# Reading a nanobody's interface with Xre

A lysine near the end of a helix offers a binder both its long, charged side chain and its backbone. It belongs to our target, the HTH-type transcriptional regulator Xre from Streptococcus, and shares the site with a pair of phenylalanines and several acidic residues.

The target sequence is: MFSKNLKDLRLKANLTQVQIAQELDITQQSYQKWESGKSKPNLNTLEMFSDFFGVSIEELLSDGTVRIESILNADKISYKNQLLSDETIEFIKKTIKGIL

The starting binder is a nanobody (VHH) of 121 residues: QVQLVESGGGLVQAGGSLRLSCAASGFTSGIKSMWWYRQAPGKEREWVAAINWGSGRTWYADSVKGRFTISRDNAKNTVYLQMNSLKPEDTAVYYCNVLVSIGVFSSDSYWGQGTQVTVSA

Structure prediction before any mutation:
Amino acid sequence: MFSKNLKDLRLKANLTQVQIAQELDITQQSYQKWESGKSKPNLNTLEMFSDFFGVSIEELLSDGTVRIESILNADKISYKNQLLSDETIEFIKKTIKGIL
Amino acid sequence: QVQLVESGGGLVQAGGSLRLSCAASGFTSGIKSMWWYRQAPGKEREWVAAINWGSGRTWYADSVKGRFTISRDNAKNTVYLQMNSLKPEDTAVYYCNVLVSIGVFSSDSYWGQGTQVTVSA
């Protein structure tokens, strides 16, 4: 959900609505409408926030669901800043498939 | 565990320069953005600068534009803040913040402990 994700990112960056609006050269009223869900962002708006936070548009629009297909279809998986071996990845995938 | 270590603070005379560093470690995926903040005693924390890690695009608060430069070293996972033409009003504890990936569409932020910058008249 864009509105929730936008608010969460702003709070993680410890910015007020006025501060983020000033930095992006937009009105505080426009920002507030997006964060409150009263207005839906167009592509340019999504690109602006994506660029500012360094997150993908998909993350901005995410409902917080992680699909198991994304894990099962991944070629590479990392844990604690280390790539897992192909053997470990295949074991994880088989285990997931076995319990579904 | 994600850790941030700020360094480079100190005492400097007005008009002088300092370079702050913030090294990030302990994360499983790449950095998305890094940010500098400052807080003077008795004042609200103030945003200072940001950098998009991938593109290198930068943003600055009006109070520091033209004087401060944020940059990064991708190989060291380190962000820098070059502070020139320092003024007494720049006196503050400077904090870095990093936004890192914790999943395919998920990020979280982490804060450093801060480094003191004191600018004397």
């Amino acid at each position: 959900m864009f509105s929730k994700n936008l608010k969460d990112l702003r709070l993680k960056a410890n910015l007020t609505q006025v501060q983020i609006a000033q930095e992006l050269d937009i009105t505080q009223q426009s920002y507030q409408k997006w964060e409150s869900g009263k207005s839906k962002p167009n592509l340019n708006t999504l690109e602006m926030f994506s660029d500012f936070f360094g997150v993908s548009i998909e993350e901005l629009l995410s409902d917080g669901t992680v699909r198991i297909e994304s894990i099962l279809n991944a070629d590479k998986i990392s844990y604690k800043n280390q790539l897992l071996s192909d053997e470990t990845i295949e074991f994880i995938k088989k285990t997931i498939k076995g319990i579904l | 565990q994600v850790q941030l270590v700020e360094s480079g603070g100190g005492l400097v005379q007005a008009g002088g320069s300092l370079r702050l560093s913030c090294a990030a470690s302990g994360f499983t995926s790449g950095i998305k953005s890094m940010w500098w903040y400052r807080q003077a005693p008795g004042k609200e924390r103030e945003w200072v600068a940001a950098i998009n890690w991938g593109s290198g695009r930068t943003w600055y608060a009006d109070s520091v534009k033209g004087r401060f430069t944020i940059s990064r070293d991708n190989a060291k996972n380190t962000v820098y803040l070059q502070m020139n033409s320092l003024k007494p009003e720049d006196t503050a504890v400077y904090y870095c913040n990093v936004l890192v990936s914790i999943g395919v569409f998920s990020s979280d932020s982490y804060w450093g402990q801060g480094t003191q910058v004191t600018v004397s008249a």

Every structure and outcome here comes from computation, and none from an experiment. Numbering is sequential along each chain rather than following an antibody scheme. Each replacement is made in the working design, the best binder so far, and judged against it.

## The CDR loops and the charged residues of the site

The first design pairs R57K in CDR2 with S107T in CDR3. R57 forms a salt bridge with target D51, while S107 hydrogen-bonds to target K12 and E59. With both replacements, predicted binding is flat, and neither is kept. K57 preserves the bridge. T107 bonds to both partners, though no longer to E59 through its backbone, and meets target L9 as binder L99 loses it, which may be an even trade.

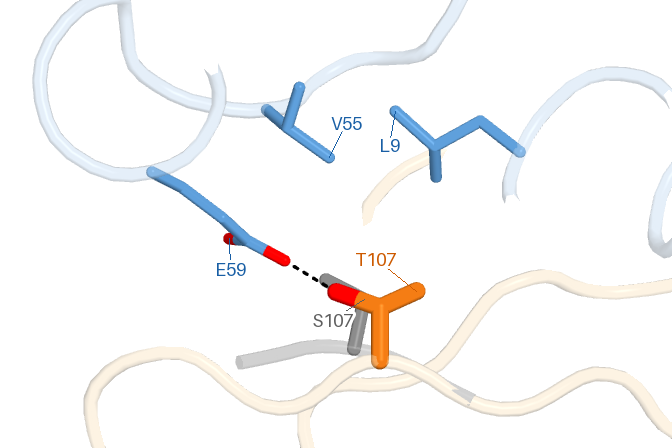
S107T beside target L9, V55 and E59, with the old side chain gray, the new one orange and the target's residues blue. Each close-up shows one of several predicted models, with close polar atoms joined by dashes; the description keeps to bonds found in a majority of the models.

Next come D108E and S109T in CDR3. D108 only grazes target K12, whereas S109 rests against it and hydrogen-bonds to its backbone. Compared with the working design, this binder shows no change in predicted affinity and is set aside. T109 keeps the serine's contacts and E108 gains a salt bridge to K12, so an added charge pair need not mean a better design.

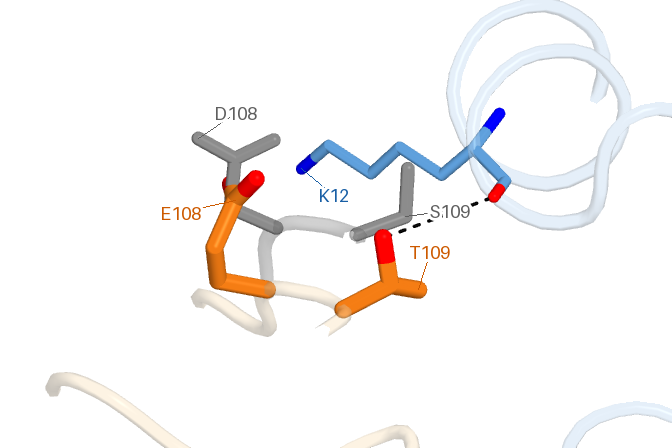
D108E and S109T with target K12.

Another design combines N52D in CDR2 with D108H. N52 hydrogen-bonds to the backbone and side chain of target D51, and D108 lies at the fringe of target K12. In the model, the pair appears to compromise binding and is dropped. No reliable pose emerges. Repulsion between the new aspartate and target D51 is plausible, but the two replacements cannot be separated.

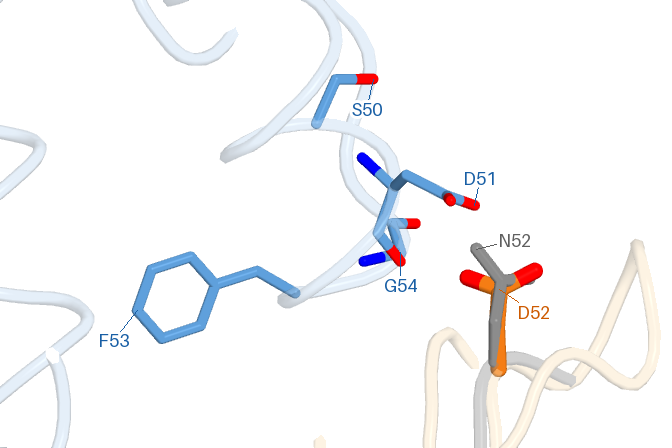
N52D, laid onto the earlier design's pose, with target S50, D51, F53 and G54.

K32R alters a CDR1 lysine that lies against target G54 and V55 and forms a salt bridge with target E59. It has no appreciable effect on computed binding, so the lysine stays. Arginine makes the same contacts, suggesting that either long, positive side chain serves.

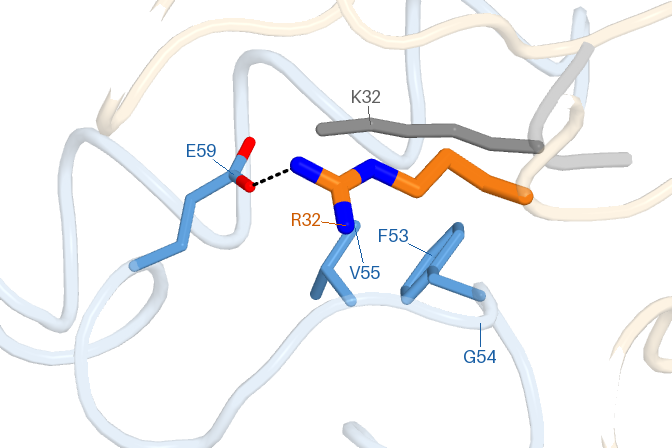
K32R with target F53, G54, V55 and E59.

T28I, also in CDR1, replaces a threonine that leans on target N81. As far as predicted binding goes, it is neutral and is not adopted. I28 finds no lasting partner, while binder F27 gains contact with target S78 and L83, perhaps offsetting the loss.

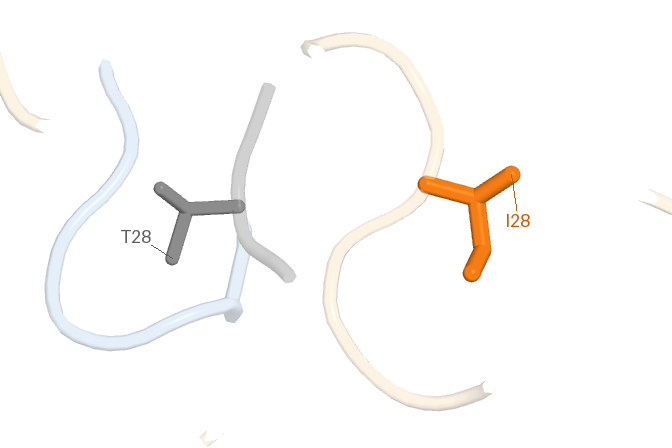
T28I, with the old binder laid onto the new pose and no target residue near enough to draw.

S109E puts an acid in place of the serine that bonds to the backbone of target K12. Predicted binding goes down, and the serine stays. The complex cannot be placed with confidence. Although glutamate beside lysine sounds attractive, it probably fits poorly here, being longer and lacking a hydroxyl to donate to the backbone.

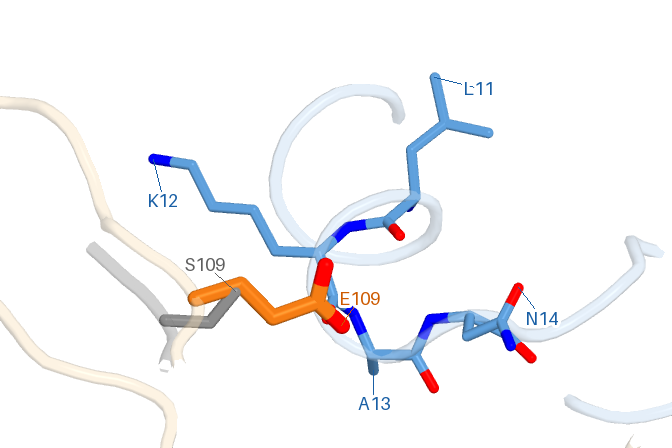
S109E, laid onto the earlier design's pose, with target L11, K12, A13 and N14.

R57K now comes alone, at the salt bridge to target D51. Relative to the working design, modelled affinity is unchanged, and arginine remains. Lysine forms the same bridge, so the charge seems to matter more than the group carrying it.

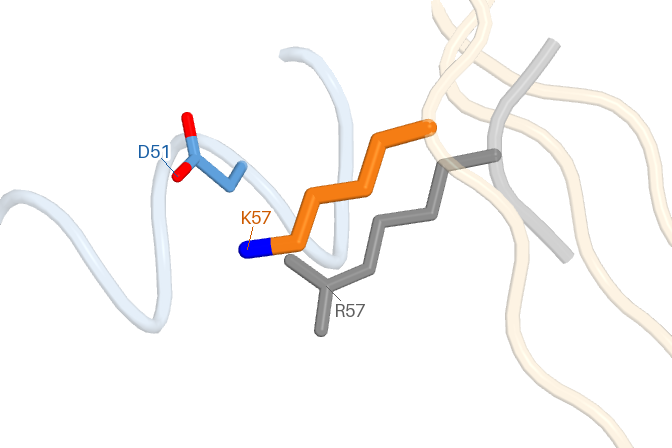
R57K with target D51.

S106N changes a CDR3 serine that only brushes target E59. By the prediction, it appears to be neutral and is not kept. Asparagine is just as loosely engaged, as one might expect when exchanging uncharged polar groups at an interface's edge.

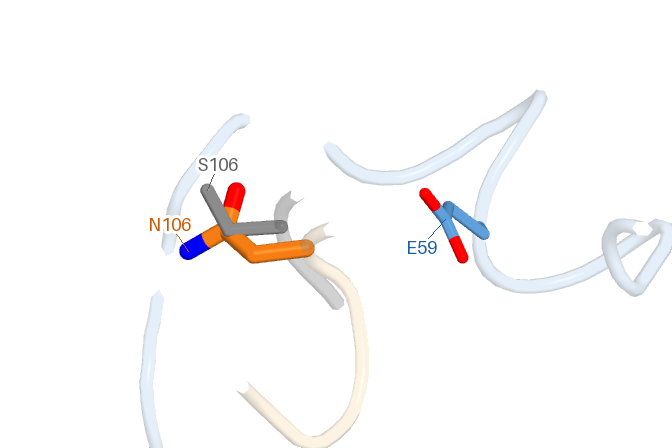
S106N with target E59.

S107T also returns alone, at the serine bonded to target K12 and E59. It leaves predicted binding about where it was and is set aside. Threonine again keeps a bond to each and reaches target L9, while binder L99 loses L9 and binder T28 loses target N81. The retained hydroxyl probably explains the tolerance.

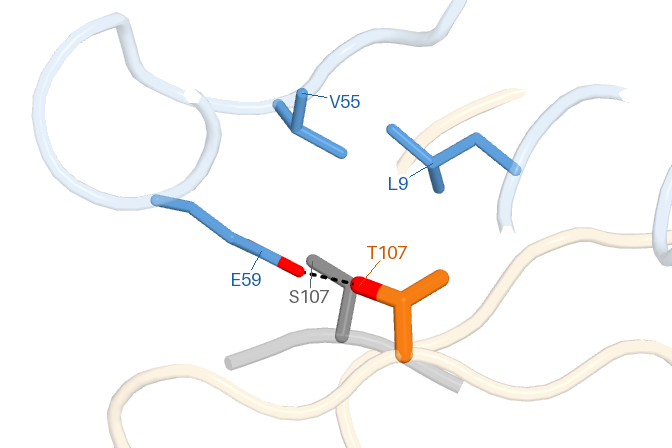
S107T with target L9, V55 and E59.

## CDR1 and the target's loops

T28Y puts an aromatic ring where threonine touches target N81. For predicted binding, the replacement is beneficial, and it enters the working design. Y28 hydrogen-bonds to N81 through its backbone and lies against target L83. Since isoleucine brings no gain, the ring's reach and broad face may matter more than hydrophobicity alone.

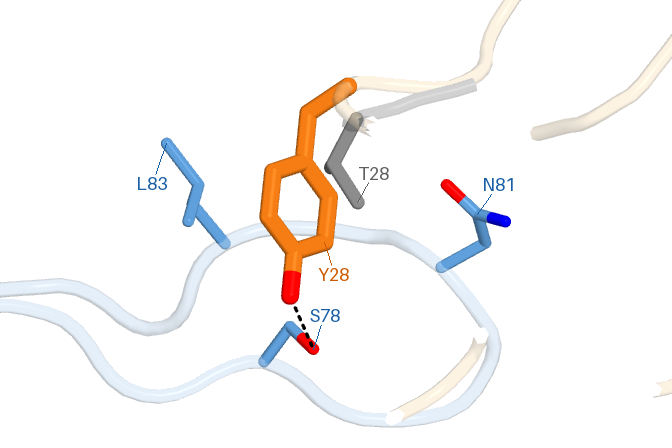
T28Y, with the old binder laid onto the new pose, near target S78, N81 and L83.

S29N and K32H arrive together. S29 makes only glancing contact with target N81, while K32 covers target G54 and V55 and pairs with target E59. With these on the binder, predicted binding goes up, and both are carried forward. N29 remains peripheral. H32 keeps the packing and exchanges the salt bridge for a hydrogen bond to the backbone of G54. That bond may suit this loop, but neither replacement can be credited alone.

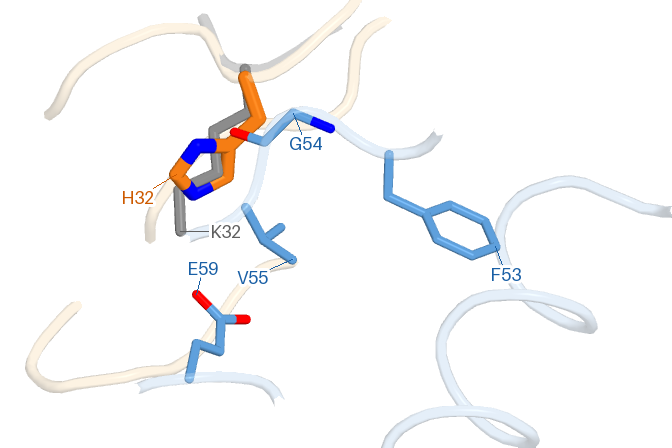
K32H with target F53, G54, V55 and E59.

## The acidic edge and the aromatic patch

S106R brings a positive charge to the position that skims target E59. Compared with the working design, this binder shows a gain in predicted affinity, and R106 is kept. The arginine still hardly touches E59, and binder Y28 loses its backbone bond to target N81, so direct contacts do not explain the gain. Longer-range attraction to this acidic stretch is one possibility.

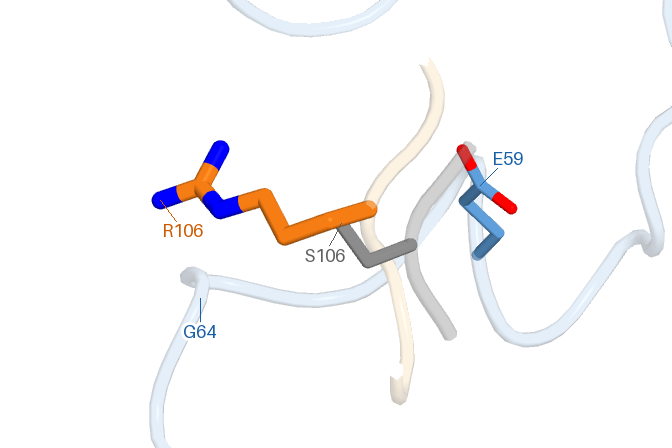
S106R with target E59 and G64.

W59K replaces a CDR2 tryptophan that now spreads over target E23, D51 and F52. In the model, it appears to compromise binding severely and is rejected. K59 merely skirts target E23 and L24. Binder W35 also loses target A13 and L15, and binder W47 loses L15. The broad ring seems to support a cluster of packing that a flexible charge cannot, even with acids nearby.

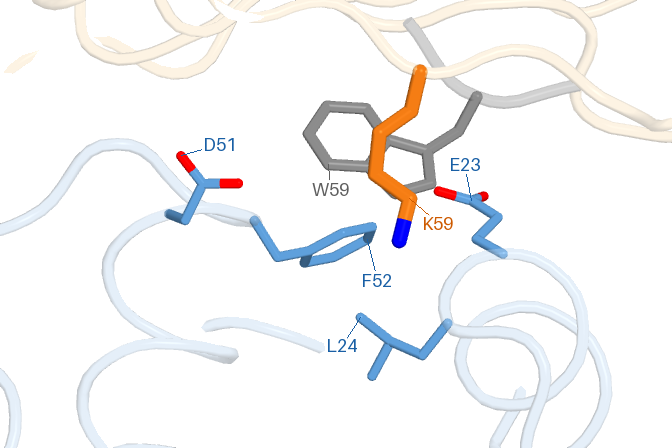
W59K with target E23, L24, D51 and F52.

R106H exchanges the arginine hovering by target E59 for histidine. It weakens predicted binding, so arginine stays. H106 is equally distant, while binder Y28 regains its bond to target N81 and binder W59 loses target E23. Histidine is mostly uncharged at neutral pH, like serine and asparagine, so a preference for positive charge would fit every residue tried here.

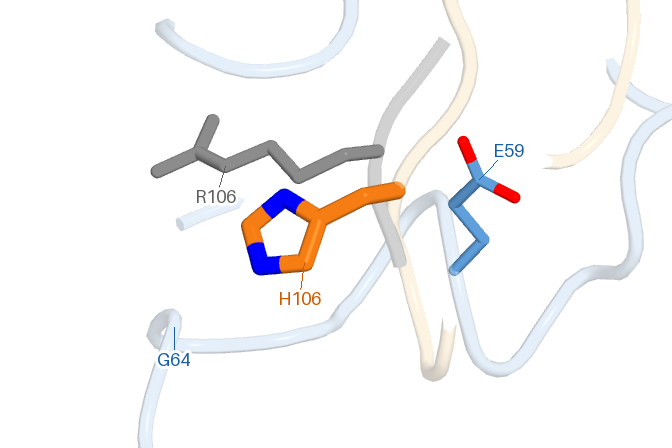
R106H with target E59 and G64.

## CDR3 and its neighbours around target K12 and V55

N97G removes a side chain at the base of CDR3 that scarcely reaches target K12. As far as modelled binding goes, it is beneficial and joins the working design. G97 has no stable target contact. In the binder's framework, W47 gains target F52 and W111 gains target A13, while CDR1's W35 loses target L15, F52 and F53. Glycine may let the tryptophans settle differently, though these mixed changes give no clear explanation.

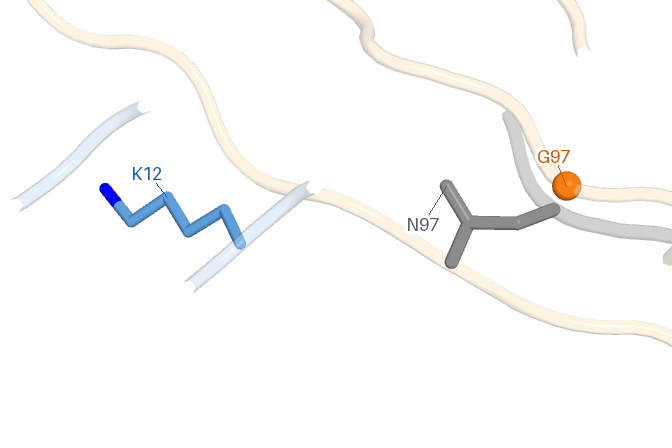
N97G with target K12.

S109N substitutes an amide for the hydroxyl held against target K12 and its backbone. Predicted binding falls sharply, and serine is retained. N109 nevertheless keeps both contacts. Binder W111 loses target A13, while binder Y28 and Y37 gain hydrogen bonds to target N81 and N14, respectively. This hardly accounts for so large a loss, but alongside the threonine and glutamate designs it suggests a spot suited to a small hydroxyl side chain.

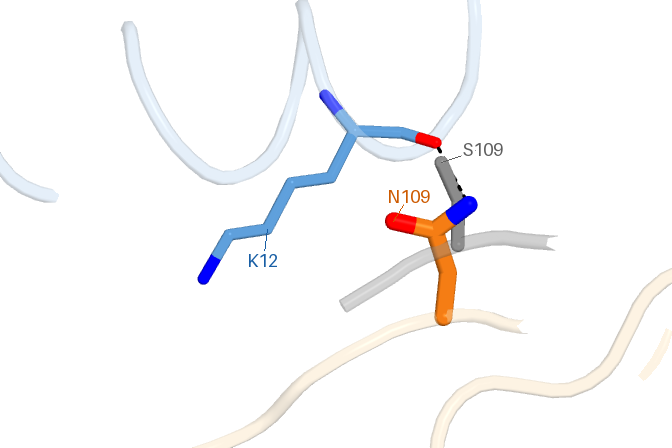
S109N with target K12.

F105G and S107L change CDR3 together. F105 now rests on target E58 and S62, and S107 hydrogen-bonds to target K12 and E59. Against the working design, this binder shows a large loss of predicted affinity and is discarded. G105 holds on to nothing, and L107 touches target V55 but makes neither bond. Binder Y28 also shifts from target K80 to S78 and L83. The missing ring, the missing bonds or both could be responsible.

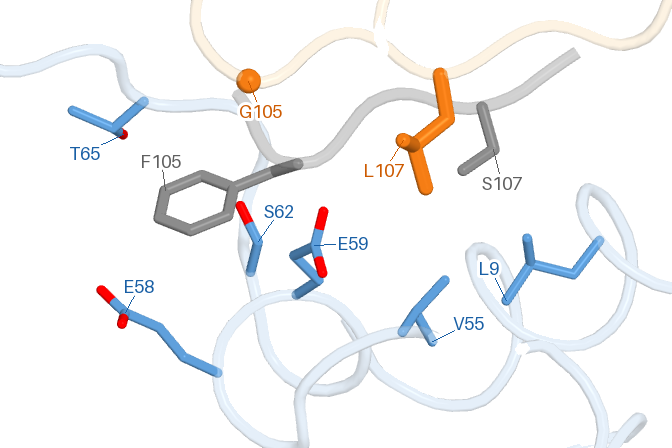
F105G and S107L with target L9, V55, E58, E59, S62 and T65.

L99Q puts a polar amide where a CDR3 leucine nestles against target L9 and F53. By the prediction, it appears to compromise binding greatly, so leucine stays. There is no trustworthy pose to inspect, but burying an amide against these nonpolar side chains would probably leave it without hydrogen-bond partners.

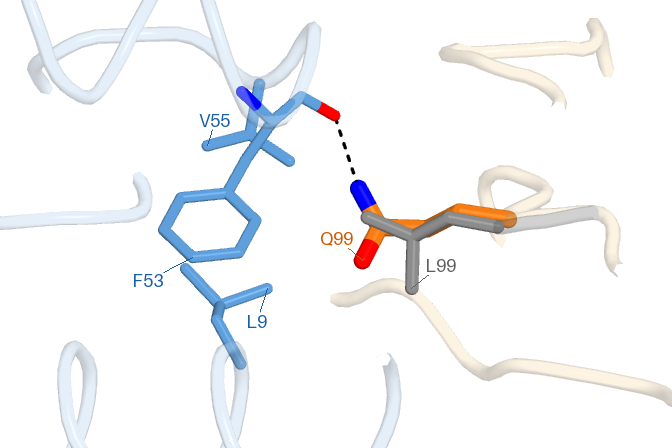
L99Q with target L9, F53 and V55.

H32R is combined with F105G. H32 lies on target G54 and V55 and bonds to the G54 backbone, while F105 contacts target E58 and S62. The pair has essentially no effect on computed binding and is not adopted. R32 keeps the packing without the bond, and G105 only grazes target E59. Binder V2, F27 and Y28 gain contacts with target N81 as Y28 leaves target K80. This points to S107L as the likelier cause of the earlier loss with F105G, although H32R could be compensating here.

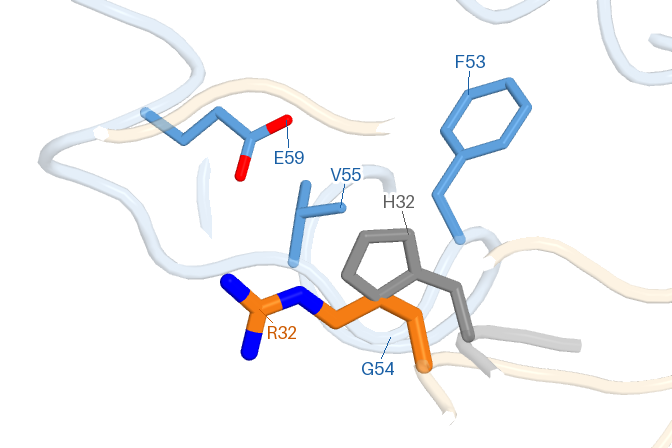
H32R with target F53, G54, V55 and E59.

## The whole interface

The best design carries T28Y, S29N, K32H, N97G and S106R. It is predicted to bind far better than the start, with moderate confidence in the modelled interface.

Its sequence is: QVQLVESGGGLVQAGGSLRLSCAASGFYNGIHSMWWYRQAPGKEREWVAAINWGSGRTWYADSVKGRFTISRDNAKNTVYLQMNSLKPEDTAVYYCGVLVSIGVFRSDSYWGQGTQVTVSA

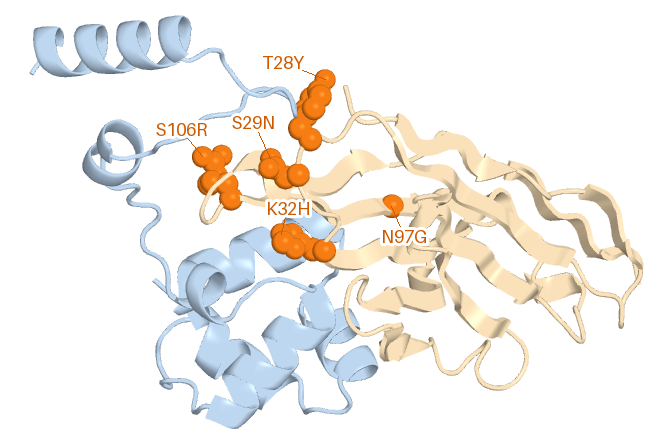
The final complex, with the target pale blue, the binder pale orange and the side chains that differ from the start as orange spheres.

The predictions favor a nonpolar centre, with binder L99 against target L9 and F53, and binder W59 over target D51 and F52, supported by the binder's W35, W47 and W111. Around it, they favor small hydroxyl side chains at binder positions 107 and 109, bonding to target E59 and K12. Binder H32, S33, Y37 and N52 hydrogen-bond to the target's backbone, and either arginine or lysine at binder position 57 pairs with target D51.

At the binder's margins, the predictions favor tyrosine at 28, glycine at 97, arginine at 106, and N29 together with H32. They disfavor trading L99 or W59 for a flexible polar side chain, placing glutamate or asparagine at 109, or exchanging R106 for histidine. N52D and S107L also look best avoided, although each is seen only alongside another replacement.